Reading a minibinder interface with a bacterial DNA-binding domain

A tryptophan, with its broad aromatic ring and a ring nitrogen able to donate a hydrogen bond, is the most distinctive residue of this site. It lies in a helix of the target, a bacterial methylated-DNA-[protein]-cysteine S-methyltransferase DNA binding domain-containing protein. All structures and effects on binding described here are computed, not measured in a laboratory.

The target sequence: MAKRGNRLHGDVAELSAFQLVYRLVRQIPPGRVLTYGQISARLGHLLSPAAVGWALHVCPADVPWHRVVNAQGRCSTERLPDFPPGLQRRLLEAEGVVFDPQGRLDLAYYAWDGGAGASFDDGKERQGP

The starting design, an 80-residue minibinder: SEEDEVFNSPELFRQFLRIMRLVKINARLAKKLGNKEAIKELRELFRLVEKNPSDIEIFKEVIKRAEKLKKKLIAEEAAR

Computed backbone of the complex, before any changes:
């Protein structure tokens, strides 16, 4: 058991910048979102927004891919033929996100302003739980 | 948007899924065999996808090379 401590999936993840996407997305709190472009920009444009999309399509199960939406605040997974229709929206709604009749969420309200690149911010008022 | 353009191409999407399946298979075989050269090839193939996420011809070339690598690794495994 211990002799496989270096799992094959770990090696493949280290072969690509997709791991950087997963680390960032894991930090997005429930009820908050980022866009593919915002992720790309936070990674210094190492990956284009399209490449971020590919990474999230094949992400490990613990990555909250549903918290990533397009620049219009829409769920992009609705067009994928192997993806359950409406799943992303339902997961976000379960976290308190509200969509308008056009299927858009309010990015100004729901966009997460923290992250790995926020070396300091107004989060100094952090709560102790 | 750029990510929407990718998702609006069913052929690009199908080729991407094929690439990911091949990379997973090859990575498992290469690790089982301790084949470091195969791991380097997979790293190069993955970089091509990362840098060219909307280029169907590059995806096709990656698939071709990954299929060839898979055949080599299967043969290496059988020879052991």

Each trial edits the parent, meaning the best design so far, and is compared with it. Target residues are always identified as such, and all others belong to the binder.

Problem 1. Should the loop edit P53G be considered a downgrade from the starting design?

Solution. No, it is a large predicted upgrade. The start has no reliable placement on the target, whereas the backbone of G53 hydrogen-bonds to target S48 and W54. Glycine supplies the backbone NH and flexibility that proline lacks, which probably lets the loop settle here. This variant becomes the parent.

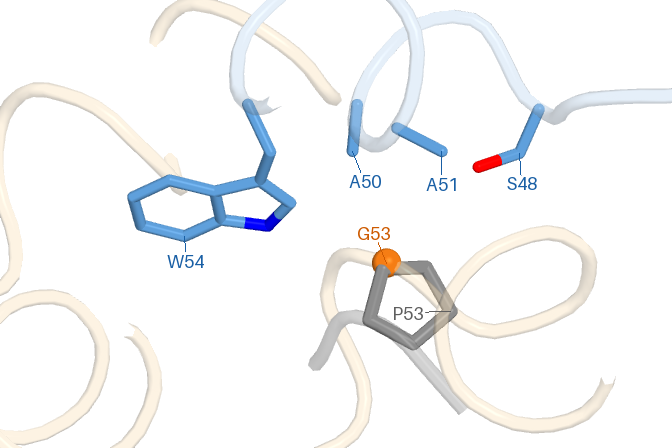
P53G with target S48, A50, A51 and W54, showing the old side chain in gray, the new residue in orange and target residues in blue. Dashes in these pictures mark polar contacts in a single prediction; the text follows the consensus of the predictions, so the two can differ.

Problem 2. What's the verdict on R43M, in helix 2?

Solution. Unfavourable, with much weaker predicted binding. R43 rests against target L15, which methionine only grazes. The binder shifts, and E50 loses its packing against target L47. Arginine may help hold this helix in position, and it stays.

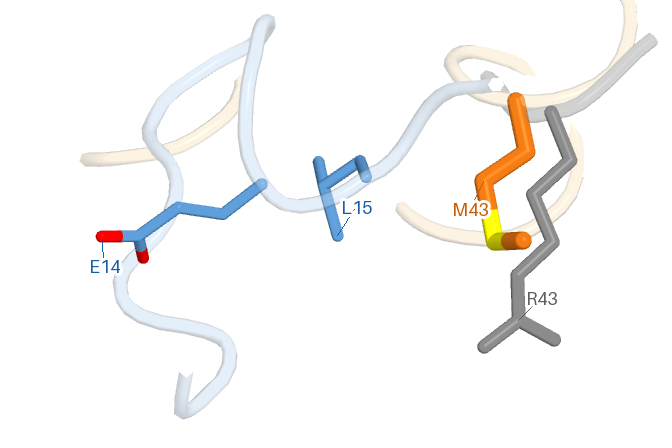
R43M with target E14 and L15.

Problem 3. True or false: D4E and N8V in the N-terminal loop, K31R in helix 1 and F46M in helix 2 together change binding very little.

Solution. False; predicted binding improves. E4 keeps a hydrogen bond to target N70, and V8 keeps contact with target R79. Where K31 forms a salt bridge with target D11, R31 bonds to that residue's backbone and pairs with target E14. M46 exchanges target V12 for L15 while retaining target S16 and F18.

Elsewhere, F16 reaches target F18, R28 pairs with target D11, and E50 adds a backbone hydrogen bond to target S48. Arginines plausibly suit this acidic stretch, but no single edit can take the credit. All four are carried forward.

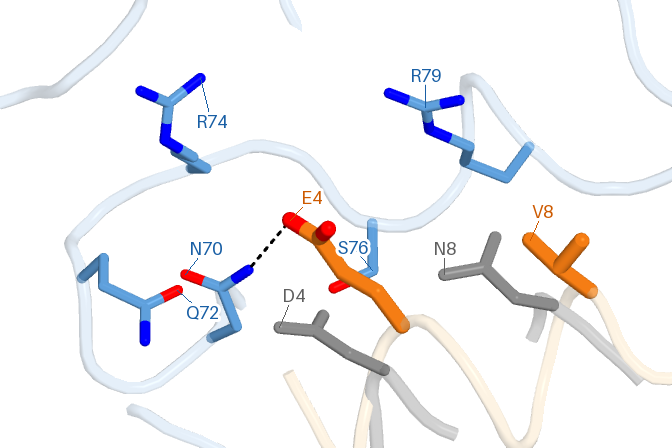
D4E and N8V with target N70, Q72, R74, S76 and R79.

Problem 4. Is V8G, in the N-terminal loop, a downgrade from the parent?

Solution. No, it is predicted to be essentially a lateral move. Valine's packing against target R79 gives way to a hydrogen bond from glycine's backbone, and F13 gains target L80. These changes may cancel out. The parent keeps V8.

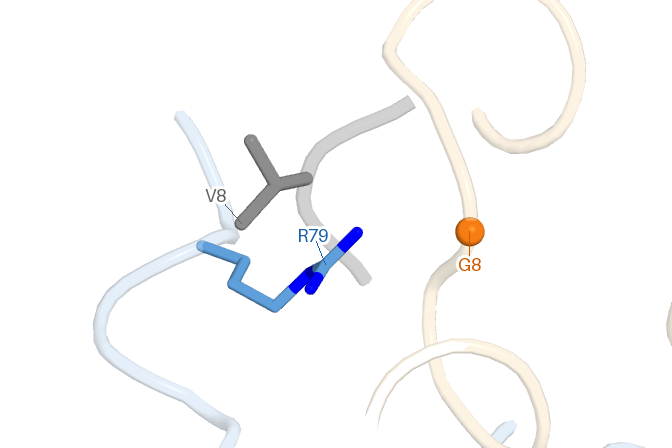
V8G with target R79, the old binder overlaid on the new pose.

Problem 5. What's the verdict on the neighbouring edit F7P?

Solution. Neutral, with predicted binding about unchanged. F7 lies against target Y36, G53, S76 and L80, while proline makes no lasting contact. New interactions may compensate: the E3 backbone bonds to target Q72, and V8 meets target W54. F7 stays.

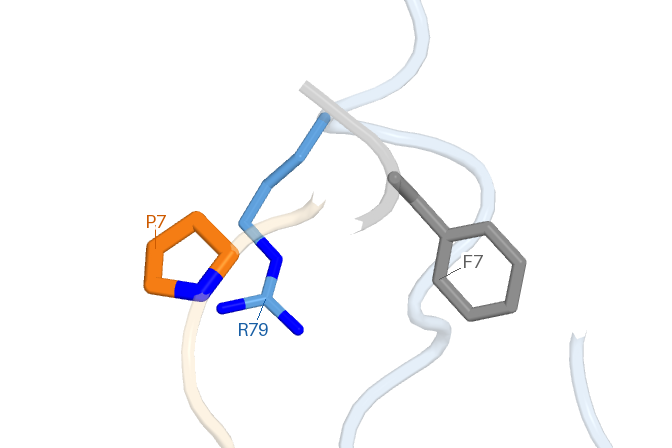
F7P with target R79, the old binder overlaid on the new pose.

Problem 6. True or false: combining F7M with R28E and R31I in helix 1 and E50L in helix 2 changes binding very little.

Solution. False; predicted binding deteriorates sharply, with no dependable bound arrangement. In the parent, R28 and R31 pair with target D11 and E14, while E50 nestles among target S16, A17 and L47 and hydrogen-bonds to target A17 and S48. Reversing one charge, removing two and replacing the F7 ring could each contribute. The parent stands.

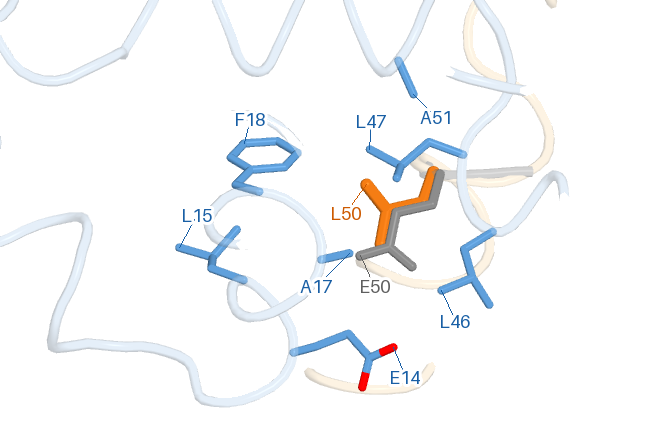
E50L with target A17, F18, L46 and L47 among its neighbours.

Problem 7. Should V6M, in the N-terminal loop, count as a downgrade?

Solution. No, the prediction is essentially level. Valine touches target A50 and W54, and methionine instead touches target Y36 and G53. One hydrophobic contact patch seems as good as the other, and V6 stays.

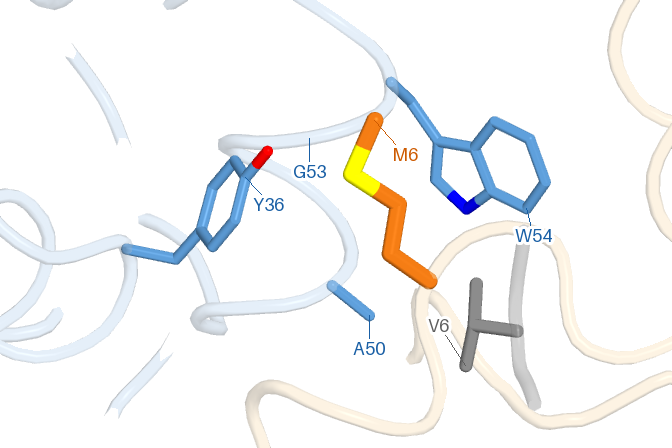
V6M with target Y36, A50, G53 and W54.

Problem 8. What's the verdict on F13Y, in helix 1?

Solution. Favourable: predicted binding improves. Tyrosine keeps the ring's contacts with target W54, H57 and P81, adds target L80 and hydrogen-bonds to target R4. E5 also gains a salt bridge with target R79. The hydroxyl appears to add a polar partner without sacrificing packing. Y13 is carried forward.

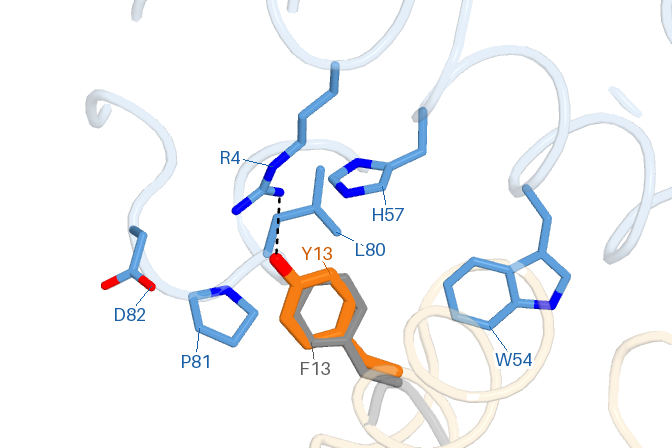
F13Y with target R4, W54, H57, L80, P81 and D82.

Problem 9. True or false: L17V and V23Y in helix 1, with L42F and K51R in helix 2, change binding very little.

Solution. False; modelled binding is far weaker. Y23 and F42 still meet target V12 and L15 respectively, but K24 loses target D11 and M46 loses target L15. V17 gives up a faint contact with target H57, and R51 lacks lysine's hydrogen bond to the target H45 backbone. The larger rings may crowd the helices, though neither is tested alone. Nothing is kept.

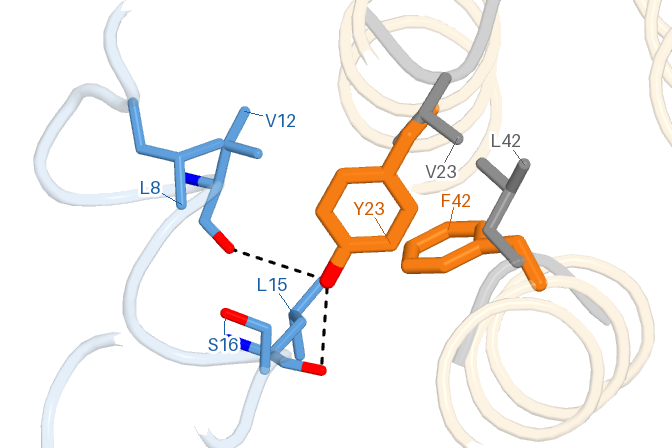
V23Y and L42F with target L8, V12, L15 and S16.

Problem 10. Is the variant with V6T, F7H, Y13M and K51N a downgrade?

Solution. Yes, a predicted downgrade. H7 gives up the packing of F7, M13 loses target R4, L80 and P81, and N51 loses the bond to target H45. T6 bonds to target R79, but E5's salt bridge there disappears, as does G53's bond to target S48. New V8 contacts apparently cannot offset these losses, and the parent stays.

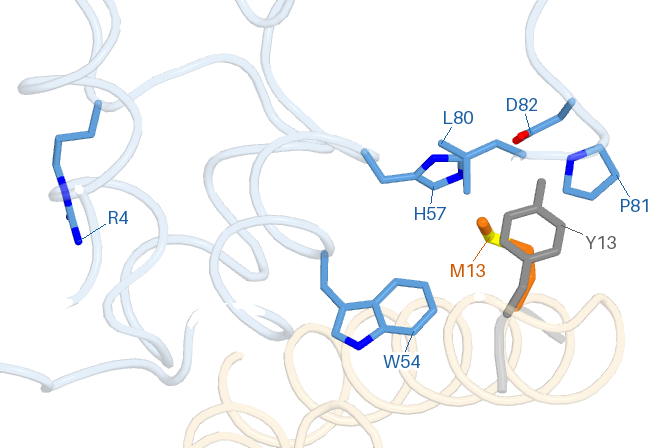
Y13M with target R4, W54, H57, L80 and P81.

Problem 11. What's the verdict on V6D together with L12G, Y13F and L17K in helix 1?

Solution. Neutral, as computed binding hardly moves. D6 leaves target Y36, G12 only brushes target W54, K17 has no lasting partner, and F13 loses the bond to target R4. However, F13 keeps its ring packing, while F7 gains target Y36 and A50. Such gains may mask the cost of undoing trial 8. The parent is retained.

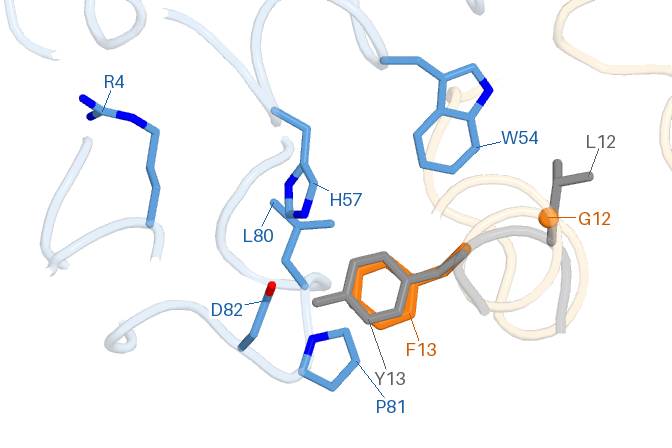
Y13F and L12G with target R4, W54, H57, L80, P81 and D82.

Problem 12. True or false: E3R in the N-terminal loop, F16L in helix 1, and I39L and E50Q in helix 2 change binding very little.

Solution. False; predicted binding falls steeply, and no convincing complex forms. E3 and I39 are peripheral in the parent, but F16 sits against target F18, W54 and V58, and E50 bonds to the target A17 backbone. Leucine offers less surface than phenylalanine, and glutamine is a weaker acceptor than glutamate, making those two edits the likelier causes. None is adopted.

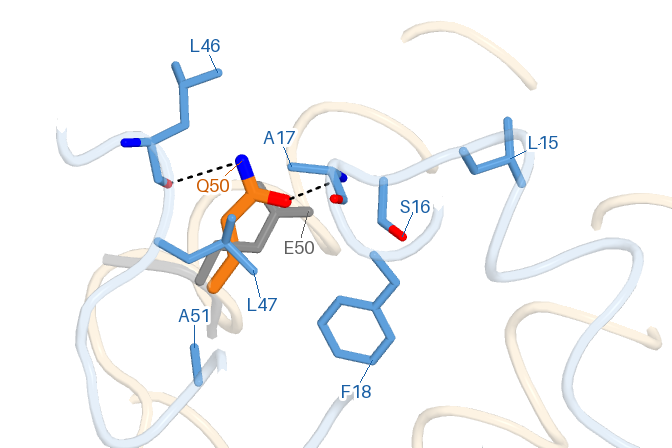
E50Q with target S16, A17, F18 and L47 among its neighbours.

Problem 13. Should F16L, E50Q and K51G, with F59A in helix 3, be considered a downgrade?

Solution. Yes, a large predicted downgrade, again without a trustworthy placement. Besides altering F16 and E50, it removes the lysine that bonds to target H45 and a ring that lies against target W54. Trial 12 shares F16L and E50Q, which strengthens suspicion of that pair without separating them. The parent stands.

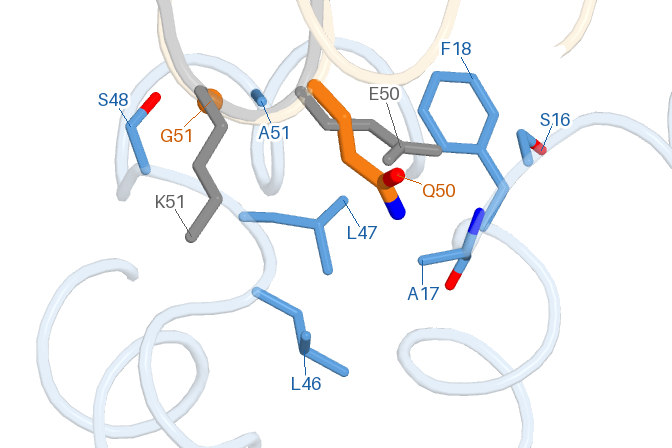
E50Q and K51G with target S16, A17, L47 and S48, the variant overlaid on the earlier design's pose.

Problem 14. What's the verdict on K24G, in helix 1?

Solution. Unfavourable, with weaker predicted binding. Although K24 sits near the like charge of target R7, it lies along target L8 and D11. Glycine merely skims target V12, and F7, M20 and M46 each lose packing. Lysine's length and helix preference probably outweigh the repulsion. K24 stays.

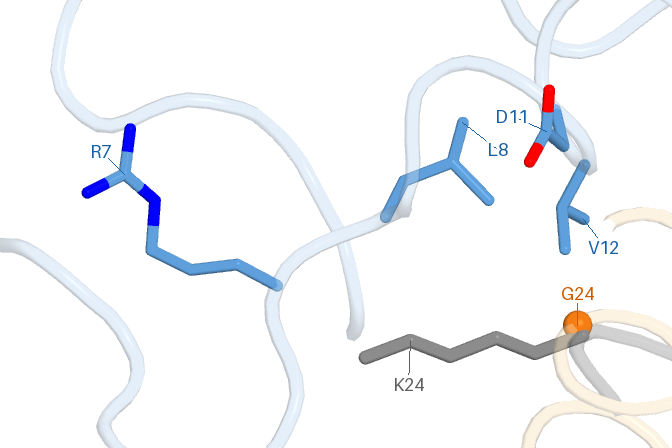
K24G with target R7, L8, D11 and V12.

Problem 15. True or false: K51R alone changes binding very little.

Solution. True, according to the prediction. Arginine drops the bond to the target H45 backbone and only brushes target L46 and S48. That bond therefore seems dispensable, which points to the other edits in trial 9. The parent keeps K51.

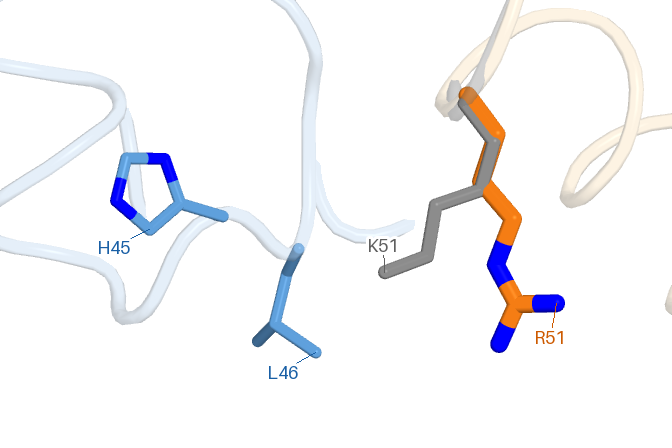
K51R with target H45 and L46.

Problem 16. Is M20Y, in helix 1, a downgrade from the parent?

Solution. No, it is modelled as a lateral move. Tyrosine trades methionine's contact with target L8 for target V12 and V58, while K24 loses target D11. This hydrophobic patch seems to accept either shape. M20 stays.

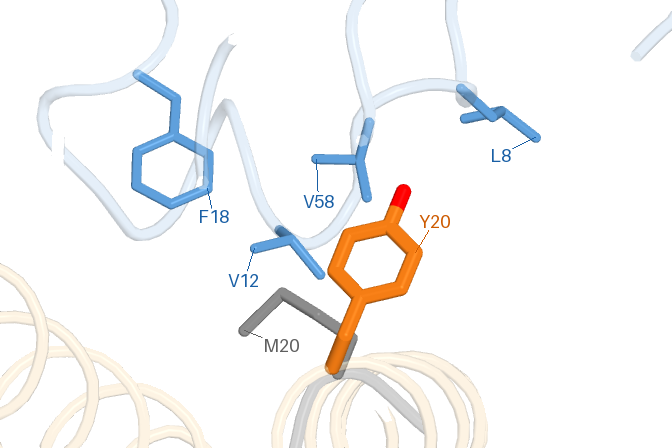
M20Y with target L8, V12, F18 and V58.

Problem 17. What's the verdict on V6D and R43K, with the loop edit S54G and K72E in helix 3?

Solution. Unfavourable: expected binding weakens. D6 loses target Y36, and F7 slips from target W54, S76 and L80 to target A50. K43 still meets target L15, G54 still grazes target A50, and position 72 remains unengaged. The contacts do not single out a cause, especially as trial 11 tolerates V6D. The parent is unchanged.

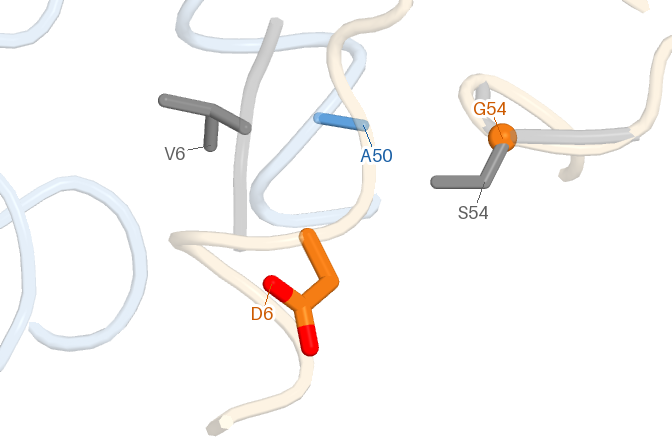
V6D and S54G with target A50, the old binder overlaid on the new pose.

Problem 18. True or false: Y13M, K24Y, E50F and G53L together change binding very little.

Solution. False; predicted binding deteriorates greatly, leaving the binder's position uncertain. Phenylalanine cannot reproduce E50's side-chain bond to target A17, and leucine may crowd the place where G53 approaches target S48 and W54. The contacts of Y13 and K24 are also at stake, so the cause remains open. Nothing is carried forward.

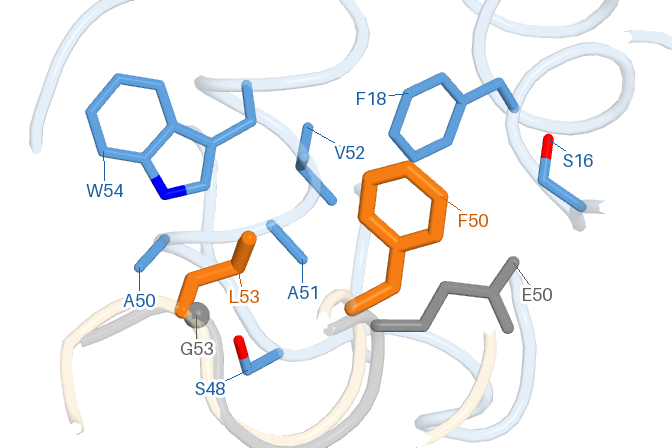
E50F and G53L with target S16, F18, S48 and W54, the variant overlaid on the earlier design's pose.

Problem 19. Should E5L in the N-terminal loop, M20K in helix 1, and L42I and M46I in helix 2 count as a downgrade?

Solution. Yes, a large one in the prediction. L5 cannot form the salt bridge with target R79, and K20 brings a charge beside target L8 and V58. I42 scarcely reaches target L15, both I46 and F16 lose target F18, and R28 parts from target D11. Charge and beta-branching may both fit this hydrophobic surface poorly. The parent stays.

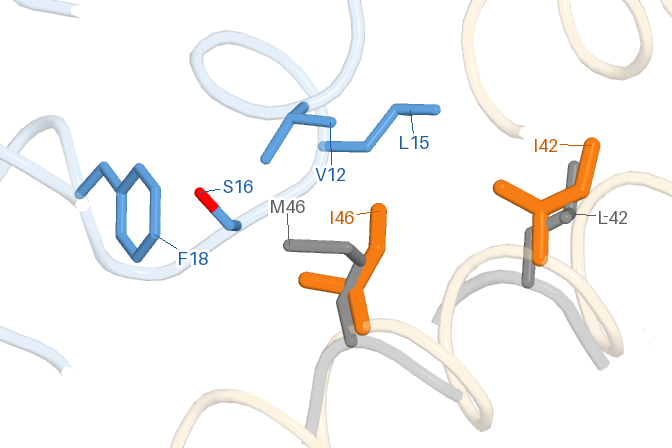
M46I and L42I with target V12, L15, S16 and F18.

The best design overall comes from trial 8. It carries D4E, N8V, F13Y, K31R, F46M and P53G, and is predicted to bind far better than the start.

Its sequence: SEEEEVFVSPELYRQFLRIMRLVKINARLARKLGNKEAIKELRELMRLVEKNGSDIEIFKEVIKRAEKLKKKLIAEEAAR

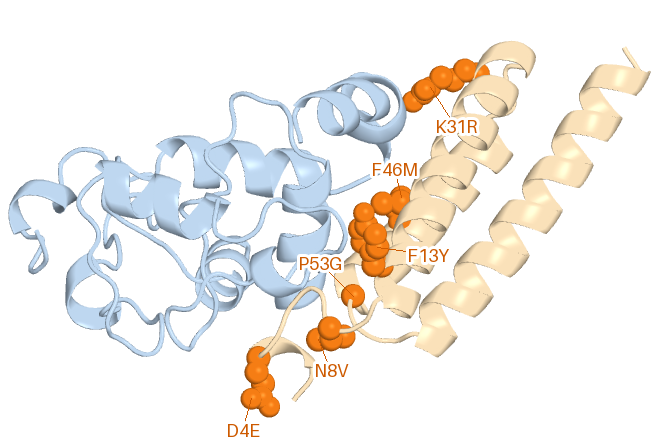
The whole final complex, with the target in pale blue, the binder in pale orange and side chains that differ from the start as orange spheres.

The predictions favour a binder that surrounds target W54, with glycine at 53 for a close backbone approach and an aromatic ring at 13, preferably tyrosine. Single edits also support arginine at 43 against target L15 and lysine at 24 along target L8 and D11. Combined edits suggest, less firmly, phenylalanines at 16 and 59, glutamate at 50 for the target A17 backbone, and arginines at 28 and 31 facing target D11 and E14. They also point to moderately sized hydrophobic side chains at 23, 42 and 46 along target V12, L15 and F18.

Positions 6, 7, 8, 20 and 51 each tolerate the single edit tried there. The predictions disfavour proline at 53, methionine at 43 and glycine at 24, along with combinations that replace E50, put rings at 23 and 42, or pair a charge at 20 with isoleucines at 42 and 46.